Client: What surface of the target does this nanobody cover?

Consultant: A mostly helical patch, mixing charged and hydrophobic side chains, on arsenate reductase from an unclassified Chloroflexota bacterium. All structures and binding outcomes here are computed, not measured.

Client: The target sequence is: MQVFGLPDSAATRKAVRFFRDRRIPLHVVDLRVRPIAPAELRRFAERLGARALLDEGGRAYRDAGLAWLRLDEAELIERLLAEPRLLRLPLVHRANRVTVGADEAGWRSLLAEPR

The starting nanobody is: QVQLVESGGGLVQPGGSLRLSCAASGFTFSDSAMTWVRQAPGKGPEWIAVIYVLYATDRTDSTKGRFTISRDNAKNTLYLQMTSLKPEDTALYYCAKYSIMTGKLEYRGPGTQVTVSS

Structure prediction before any mutation:
């Protein structure tokens, strides 16, 4: 199971604590240290669409002026790869199952092993 | 070899319904975002709808409420349910494997003709 996020993201810290408290083996990717790779972001975008990964309520979204731009999905992907603060953090996956943002119900669903 | 084969087109009266199918092979269908596109005579291609791996969908406003994309991963088949058909819906309809990362169609089928006429 991997968690992609930032240390100053409260939702990221909450997800890490949630899985560690339940003794789930966890690989945390700090996006300040290592940017998310295109193939890694594609896992989430293929499942949910790129717009679902965008934090429209965040400061990075407002500062980039994205409310005034009409971006297609490929352009949005480029922006999300370049600026991790545009992402609805954390991004979490276990195999092919994914969650985005502060989604405790989704995190609970990841606890069940695939049958 | 990637193949996409559309079916279910034909001649239909205004107000009628059709269900288009797209049989996919040669790639992992269940791991791919899929889309429908149409092209009317003398017009450029028009994107209709997309369905993602976890079944989230998006669709063009121009057909709002009348066309529904769906998928059956067990049968490697994509669908477009069309209702309340109008003469302006007359076009060649084709399915395509959509690349999220490039915004381009990786593979497309030859299409199925839909003609809406009295």
């Amino acid at each position: 199971m991997q968690v992609f996020g930032l240390p100053d993201s409260a939702a990221t810290r909450k997800a890490v604590r949630f899985f560690r408290d339940r003794r789930i083996p966890l690989h945390v990717v700090d996006l300040r240290v290592r940017p998310i790779a295109p193939a890694e972001l594609r896992r989430f975008a293929e499942r949910l669409g790129a717009r679902a990964l965008l934090d429209e309520g965040g400061r990075a979204y407002r500062d980039a002026g994205l409310a005034w731009l009409r971006l297609d999905e490929a352009e949005l992907i480029e922006r999300l790869l370049a600026e991790p603060r545009l992402l609805r953090l954390p991004l979490v996956h276990r195999a092919n199952r994914v969650t985005v943002g502060a989604d405790e119900a989704g995190w609970r669903s990841l606890l069940a092993e695939p049958r | 070899q990637v193949q996409l084969v559309e079916s279910g087109g034909g001649l239909v009266q205004p107000g009628g319904s059709l269900r288009l199918s797209c049989a996919a092979s040669g790639f992992t269908f269940s791991d791919s975002a899929m889309t429908w596109v149409r092209q009317a005579p003398g017009k450029g291609p028009e994107w209709i709808a997309v369905i993602y791996v976890l079944y989230a969908t998006d669709r063009t406003d121009s057909t709002k409420g009348r066309f529904t994309i769906s998928r059956d991963n067990a049968k490697n088949t994509l669908y477009l349910q069309m209702t309340s058909l109008k003469p302006e819906d007359t076009a060649l309809y084709y399915c395509a494997k959509y690349s999220i990362m490039t915004g381009k169609l990786e593979y497309r089928g030859p299409g199925t003709q839909v003609t809406v006429s009295s």

Numbering runs sequentially along each chain, and every edit is in the binder. In CDR1, Asp31 forms a salt bridge with target Arg47. With Asp31Ser, is the binder predicted to become less sticky?

Consultant: Yes, less sticky, with no reliable bound arrangement predicted. Serine cannot replace the negative charge facing the arginine, which probably explains the loss.

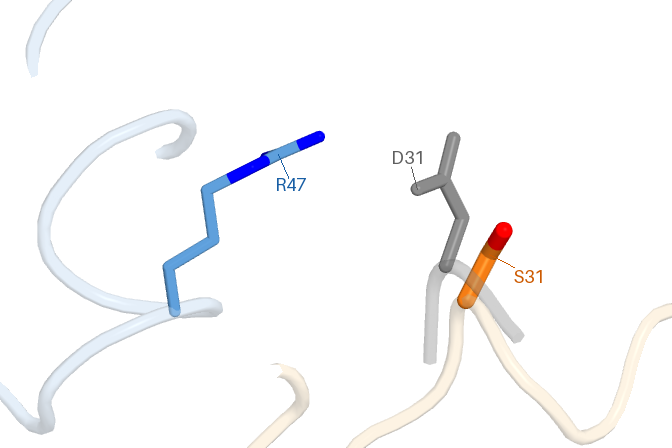
Asp31Ser beside target Arg47, with the old side chain gray, the new one orange and target residues blue. These views use one predicted model apiece and draw its polar contacts as dashes; the text counts only contacts that most of the models share.

Client: Asp58 in CDR2 has no lasting contact with the target. Does Asp58Arg make a better binder in the predictions?

Consultant: No, it's about the same, so the parent sequence stays. The new arginine lies near target Arg51, apparently at little net cost despite their like charges.

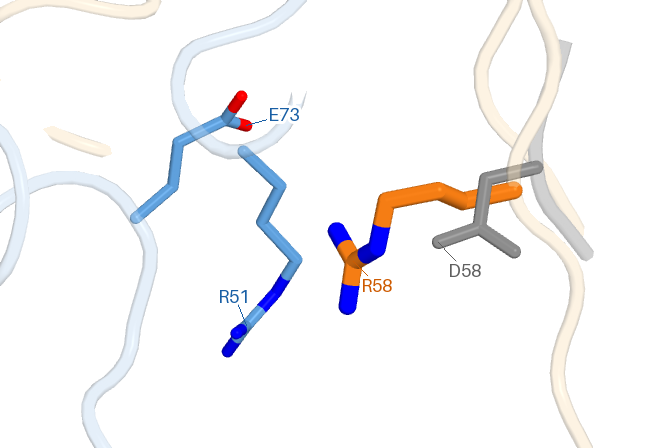
Asp58Arg with target Arg51 and Glu73.

Client: In CDR3, Ile100 rests against target Ala45, Glu46 and Glu73, and Met101 against target Pro38, Arg42 and Ile77. Is the candidate with Ile100Leu and Met101Tyr predicted to be the better binder?

Consultant: No, predicted far worse, and its placement is uncertain. Shifted branching and a rigid ring may both fit this surface poorly, but their effects cannot be separated.

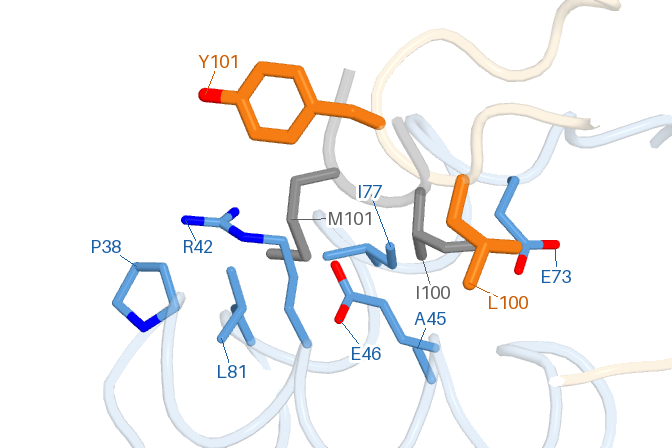
Ile100Leu and Met101Tyr among target Pro38, Arg42, Ala45, Glu46, Glu73 and Ile77.

Client: Binder Tyr98 lies against target Glu73 and hydrogen-bonds to it. With Tyr98Phe plus Ile100Leu, does modelled stickiness fall?

Consultant: Yes, sharply, leaving no trustworthy complex. Phenylalanine lacks the hydroxyl for that bond, though the leucine shared with the previous candidate could also be responsible.

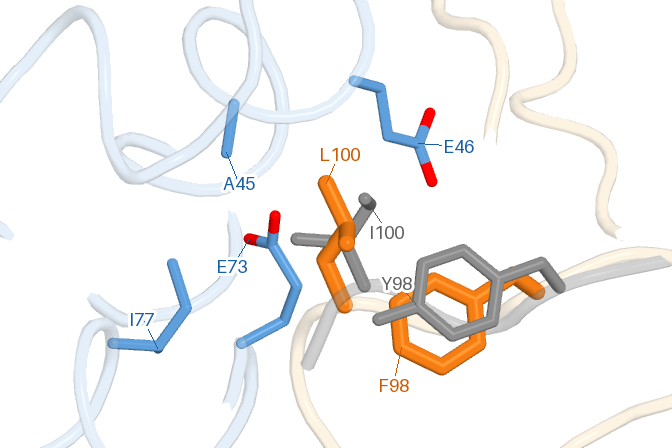
Tyr98Phe and Ile100Leu with target Ala45, Glu46, Glu73 and Ile77.

Client: Leu54 in CDR2 touches target Arg47 and Leu48, and its backbone hydrogen-bonds to that of Arg47. Does Leu54Gln, together with Ile100Met, improve predicted binding?

Consultant: No, it worsens it, and the binder has no clear position. Either the polar glutamine or the more flexible methionine might loosen the packing.

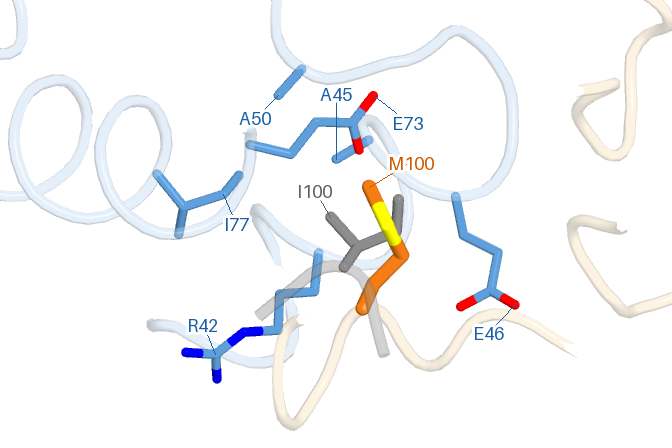
Ile100Met near target Arg42, Ala45, Glu46, Glu73 and Ile77.

Client: Ala33 in CDR1 makes a backbone hydrogen bond to target Glu46. Is Ala33Gly with Ile100Leu predicted to bind better?

Consultant: No, predicted far worse, without a dependable bound structure. Glycine may make the loop too mobile. Still, all three candidates containing Leu100 fare badly, which casts suspicion on it without isolating it.

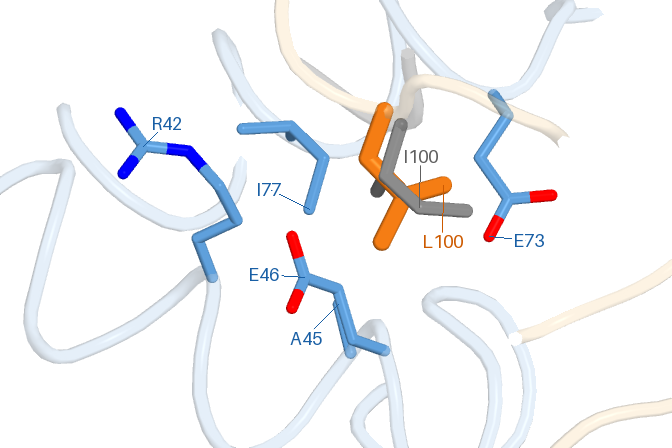
Ile100Leu facing target Arg42, Ala45, Glu46, Glu73 and Ile77.

Client: Tyr52 in CDR2 sits against target Leu48, Gly49 and Glu73, hydrogen-bonding to the last. If Tyr52Phe is paired with Ala33Lys, is the binder expected to be less sticky?

Consultant: Yes, much less, and no convincing complex is predicted. Lysine may be too long for the alanine's space, or the missing hydroxyl may matter. This pair alone cannot say which.

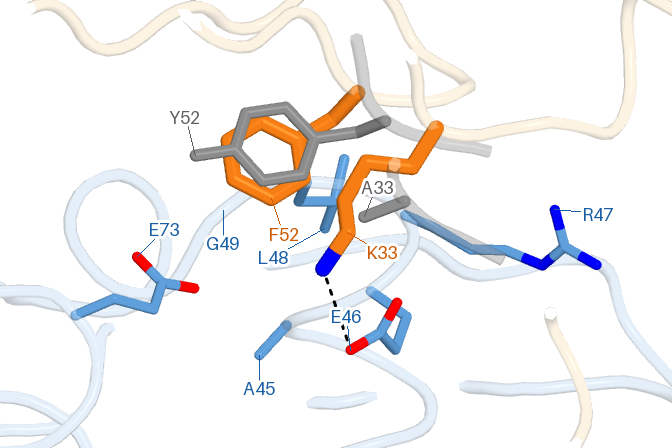
Ala33Lys and Tyr52Phe with target Glu46, Leu48, Gly49 and Glu73.

Client: Back to the tyrosine at binder position 98, bonded to target Glu73. Does Tyr98Asp alone make a better binder?

Consultant: No, a far worse one by prediction, with no settled placement. Aspartate removes the ring and brings a negative charge toward the glutamate, so repulsion is a likely cause.

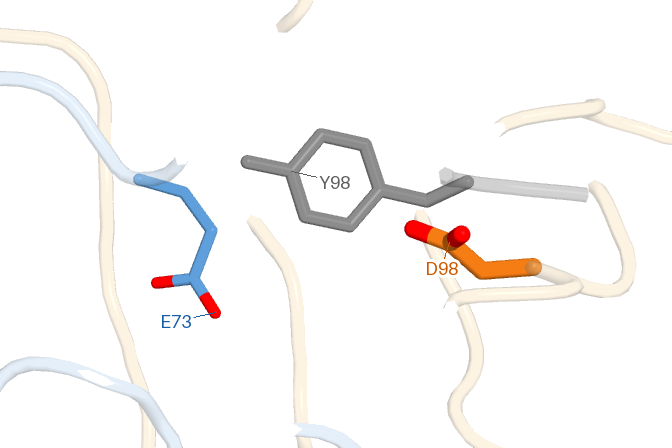
Tyr98Asp beside target Glu73.

Client: Tyr98Lys replaces the same ring and hydroxyl. Is that candidate predicted to be the better binder?

Consultant: Yes, predicted better, and it becomes the parent sequence. Lys98 only grazes target Glu46 and Glu73, but its positive charge plausibly suits this acidic spot, consistent with aspartate's result. The backbone hydrogen bond to target Glu46 passes from binder Ala33 to Ile100, and binder Met101 picks up target Leu41.

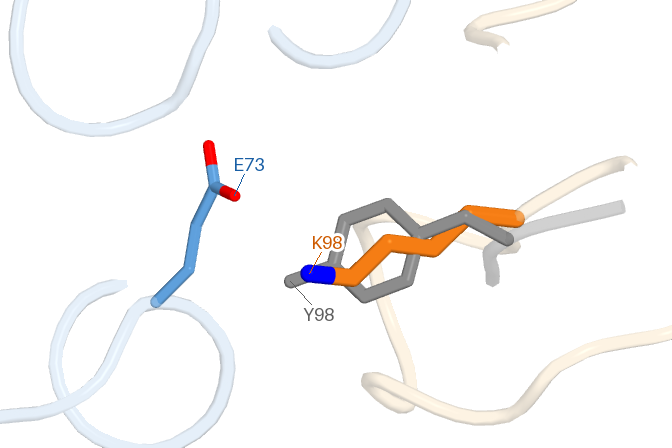
Tyr98Lys beside target Glu73.

Client: Ser99 in CDR3 just brushes target Glu46. With Ser99Asn, does predicted stickiness drop?

Consultant: No, it rises, so Asn99 joins Lys98 in the parent sequence. The asparagine makes only slight contact with target Arg42, so the benefit may be indirect: binder Glu106 gains a salt bridge to that arginine, and binder Tyr52 now meets target Glu46. The backbone bond returns from binder Ile100 to Ala33, and the contact with target Leu41 goes.

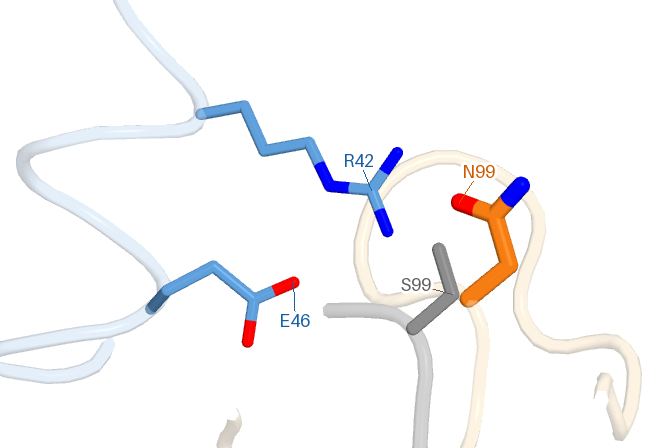
Ser99Asn with target Arg42 and Glu46.

Client: Val53 in CDR2 nestles against target Glu46 and Arg47, bonding backbone to backbone with Glu46. Does Val53Tyr make a better binder?

Consultant: No, the prediction is far worse, and the binder cannot be placed reliably. A large ring probably has no room where the two backbones approach so closely.

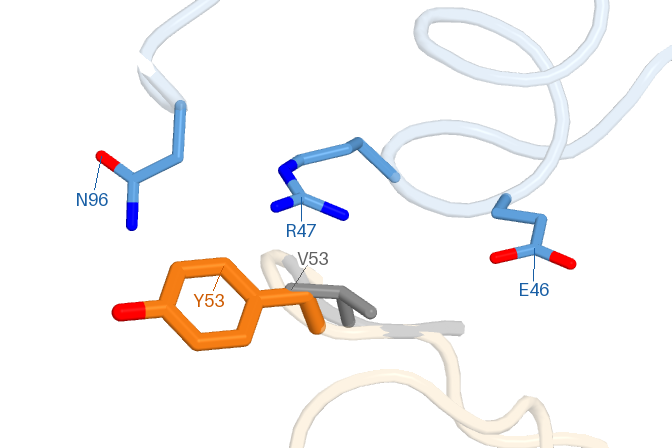
Val53Tyr near target Glu46, Arg47 and Asn96.

Client: On either side of that valine, Tyr52 covers target Glu46, Leu48, Gly49 and Glu73, while Leu54 meets target Arg47 and Leu48. Is Tyr52Glu with Leu54Asp predicted to bind better?

Consultant: No, predicted far worse, with no credible bound arrangement. Swapping a ring for an acid near two target glutamates looks unfavorable, although this candidate doesn't separate the edits.

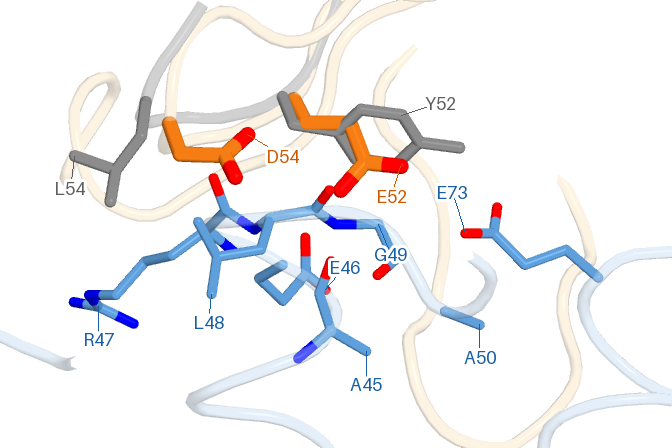
Tyr52Glu and Leu54Asp laid onto the parent sequence's pose, with target Glu46, Arg47, Leu48, Gly49 and Glu73.

Client: In CDR3, Lys97 sits near the like-charged target Arg42, and Thr102 skims target Ala74. With Lys97Asp and Thr102Phe, is the binder expected to lose stickiness?

Consultant: Yes, a great deal, and its modelled position becomes uncertain. An acid might seem to suit the arginine, but the lysine may support the loop's shape, or phenylalanine may crowd the target.

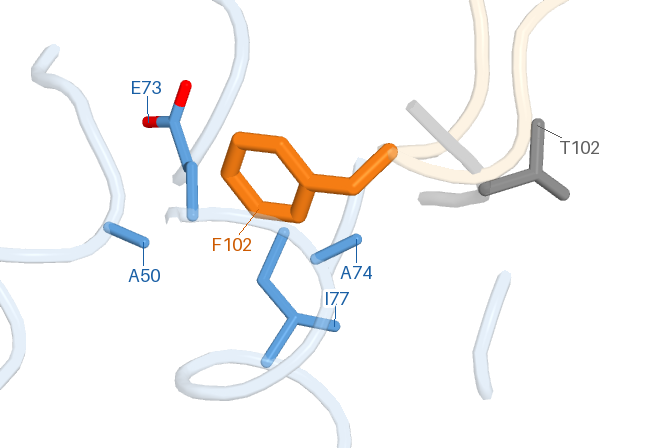
Thr102Phe laid onto the parent sequence's pose, near target Ala50, Glu73, Ala74 and Ile77.

Client: Does Tyr52Phe by itself, removing the hydroxyl that bonds to target Glu73, make a better binder?

Consultant: No, predicted binding is about the same, and the parent sequence keeps tyrosine. Phenylalanine covers the same target residues, suggesting that the ring matters more than the hydroxyl. Elsewhere, a salt bridge forms between binder Asp61 and target Arg70, while the one from binder Glu106 disappears. This points toward Ala33Lys as the trouble in the earlier pair, though the parent sequence differs.

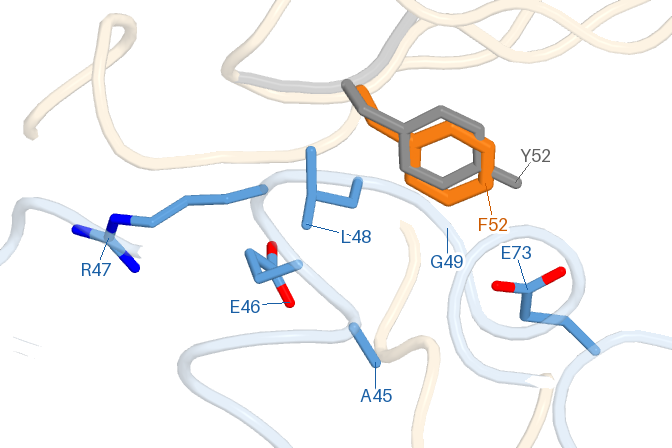
Tyr52Phe against target Glu46, Leu48, Gly49 and Glu73.

Client: Binder Asp58 has no steady partner, and Asn99 lightly contacts target Arg42. Is Asp58Arg with Asn99Ser predicted to be the better binder?

Consultant: Yes, predicted better, and both edits carry forward. Arg58 lies against target Arg51, and Ser99 again brushes target Glu46. The surrounding contacts revert to those seen before Ser99Asn.

With serine restored, only Arg58 distinguishes this from the Tyr98Lys candidate, so it appears helpful here despite being neutral in the starting sequence. Arginines can stack their flat ends, but the contacts don't explain that dependence on background.

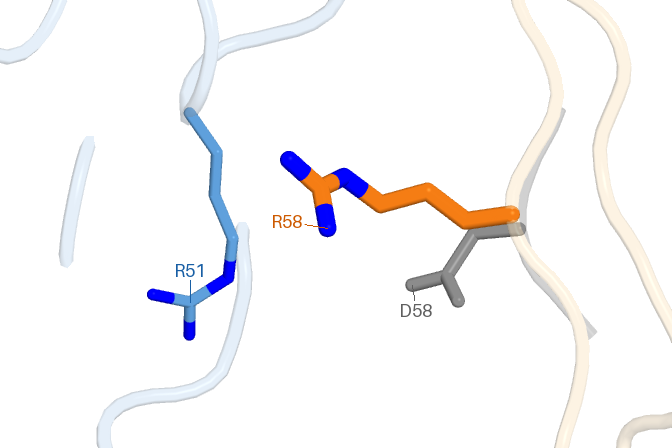
Asp58Arg beside target Arg51.

Client: Binder Ala33 now scarcely reaches target Glu46, while Leu54 still meets target Arg47 and Leu48. With Ala33Val and Leu54Asp, does the binder become less sticky?

Consultant: No, it is predicted to be stickier, and both edits stay. Val33 presses against target Glu46. Asp54 gives up target Leu48 but keeps the backbone bond and packing with Arg47, adding a salt bridge as binder Asp31 loses its own. Binder Lys98 now forms a salt bridge with target Glu73, while binder Ile100 loses its backbone bond and Met101 leaves target Leu41.

Fuller packing and new charge pairs may both contribute. The result also suggests that Tyr52Glu is the harmful edit in the other Leu54Asp candidate.

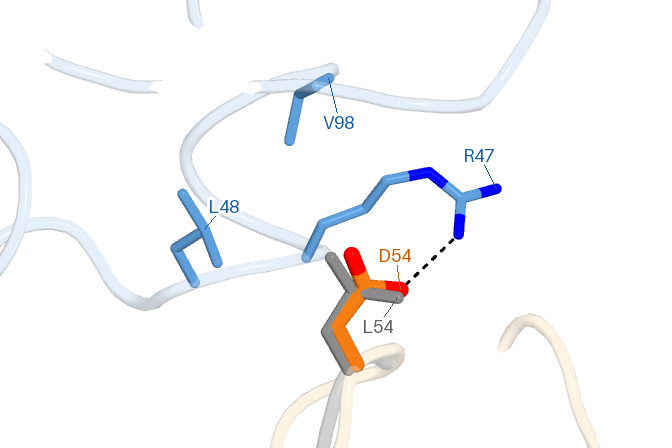
Leu54Asp with target Arg47, Leu48 and Val98.

Client: Which candidate ranks highest overall?

Consultant: That one, carrying Ala33Val, Leu54Asp, Asp58Arg and Tyr98Lys. It is predicted to bind far better than the start, with a confidently modelled interface. Its sequence is: QVQLVESGGGLVQPGGSLRLSCAASGFTFSDSVMTWVRQAPGKGPEWIAVIYVDYATRRTDSTKGRFTISRDNAKNTLYLQMTSLKPEDTALYYCAKKSIMTGKLEYRGPGTQVTVSS

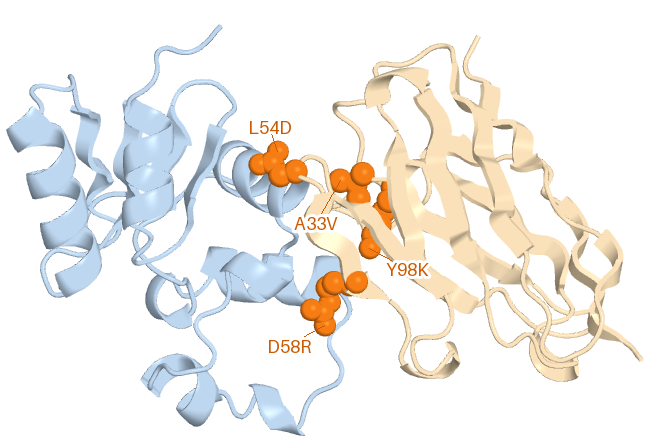
The whole final complex, target pale blue and binder pale orange, with side chains that differ from the start as orange spheres.

Client: So what does this target want from a binder?

Consultant: The predictions favor close packing from CDR2 and CDR3. That means an aromatic ring at binder position 52, a compact valine at 53, and backbone pairing from 53 and 54 to target Glu46 and Arg47. Binder Ile100 and Met101 supply hydrophobic contact and seem worth keeping, though the evidence comes only from paired edits.

Around that core, they favor lysine at binder position 98 near target Glu73, and an acid within reach of target Arg47, as with Asp54 accompanied by a small hydrophobic Val33. Arginine at binder position 58 helps in the Lys98 background.

They disfavor an acid at binder position 98, a bulky ring at 53, and removing Asp31 while it supplies the salt bridge. Less certainly, they argue against an acid at 52, lysine at 33, leucine at 100, and Lys97Asp combined with Thr102Phe.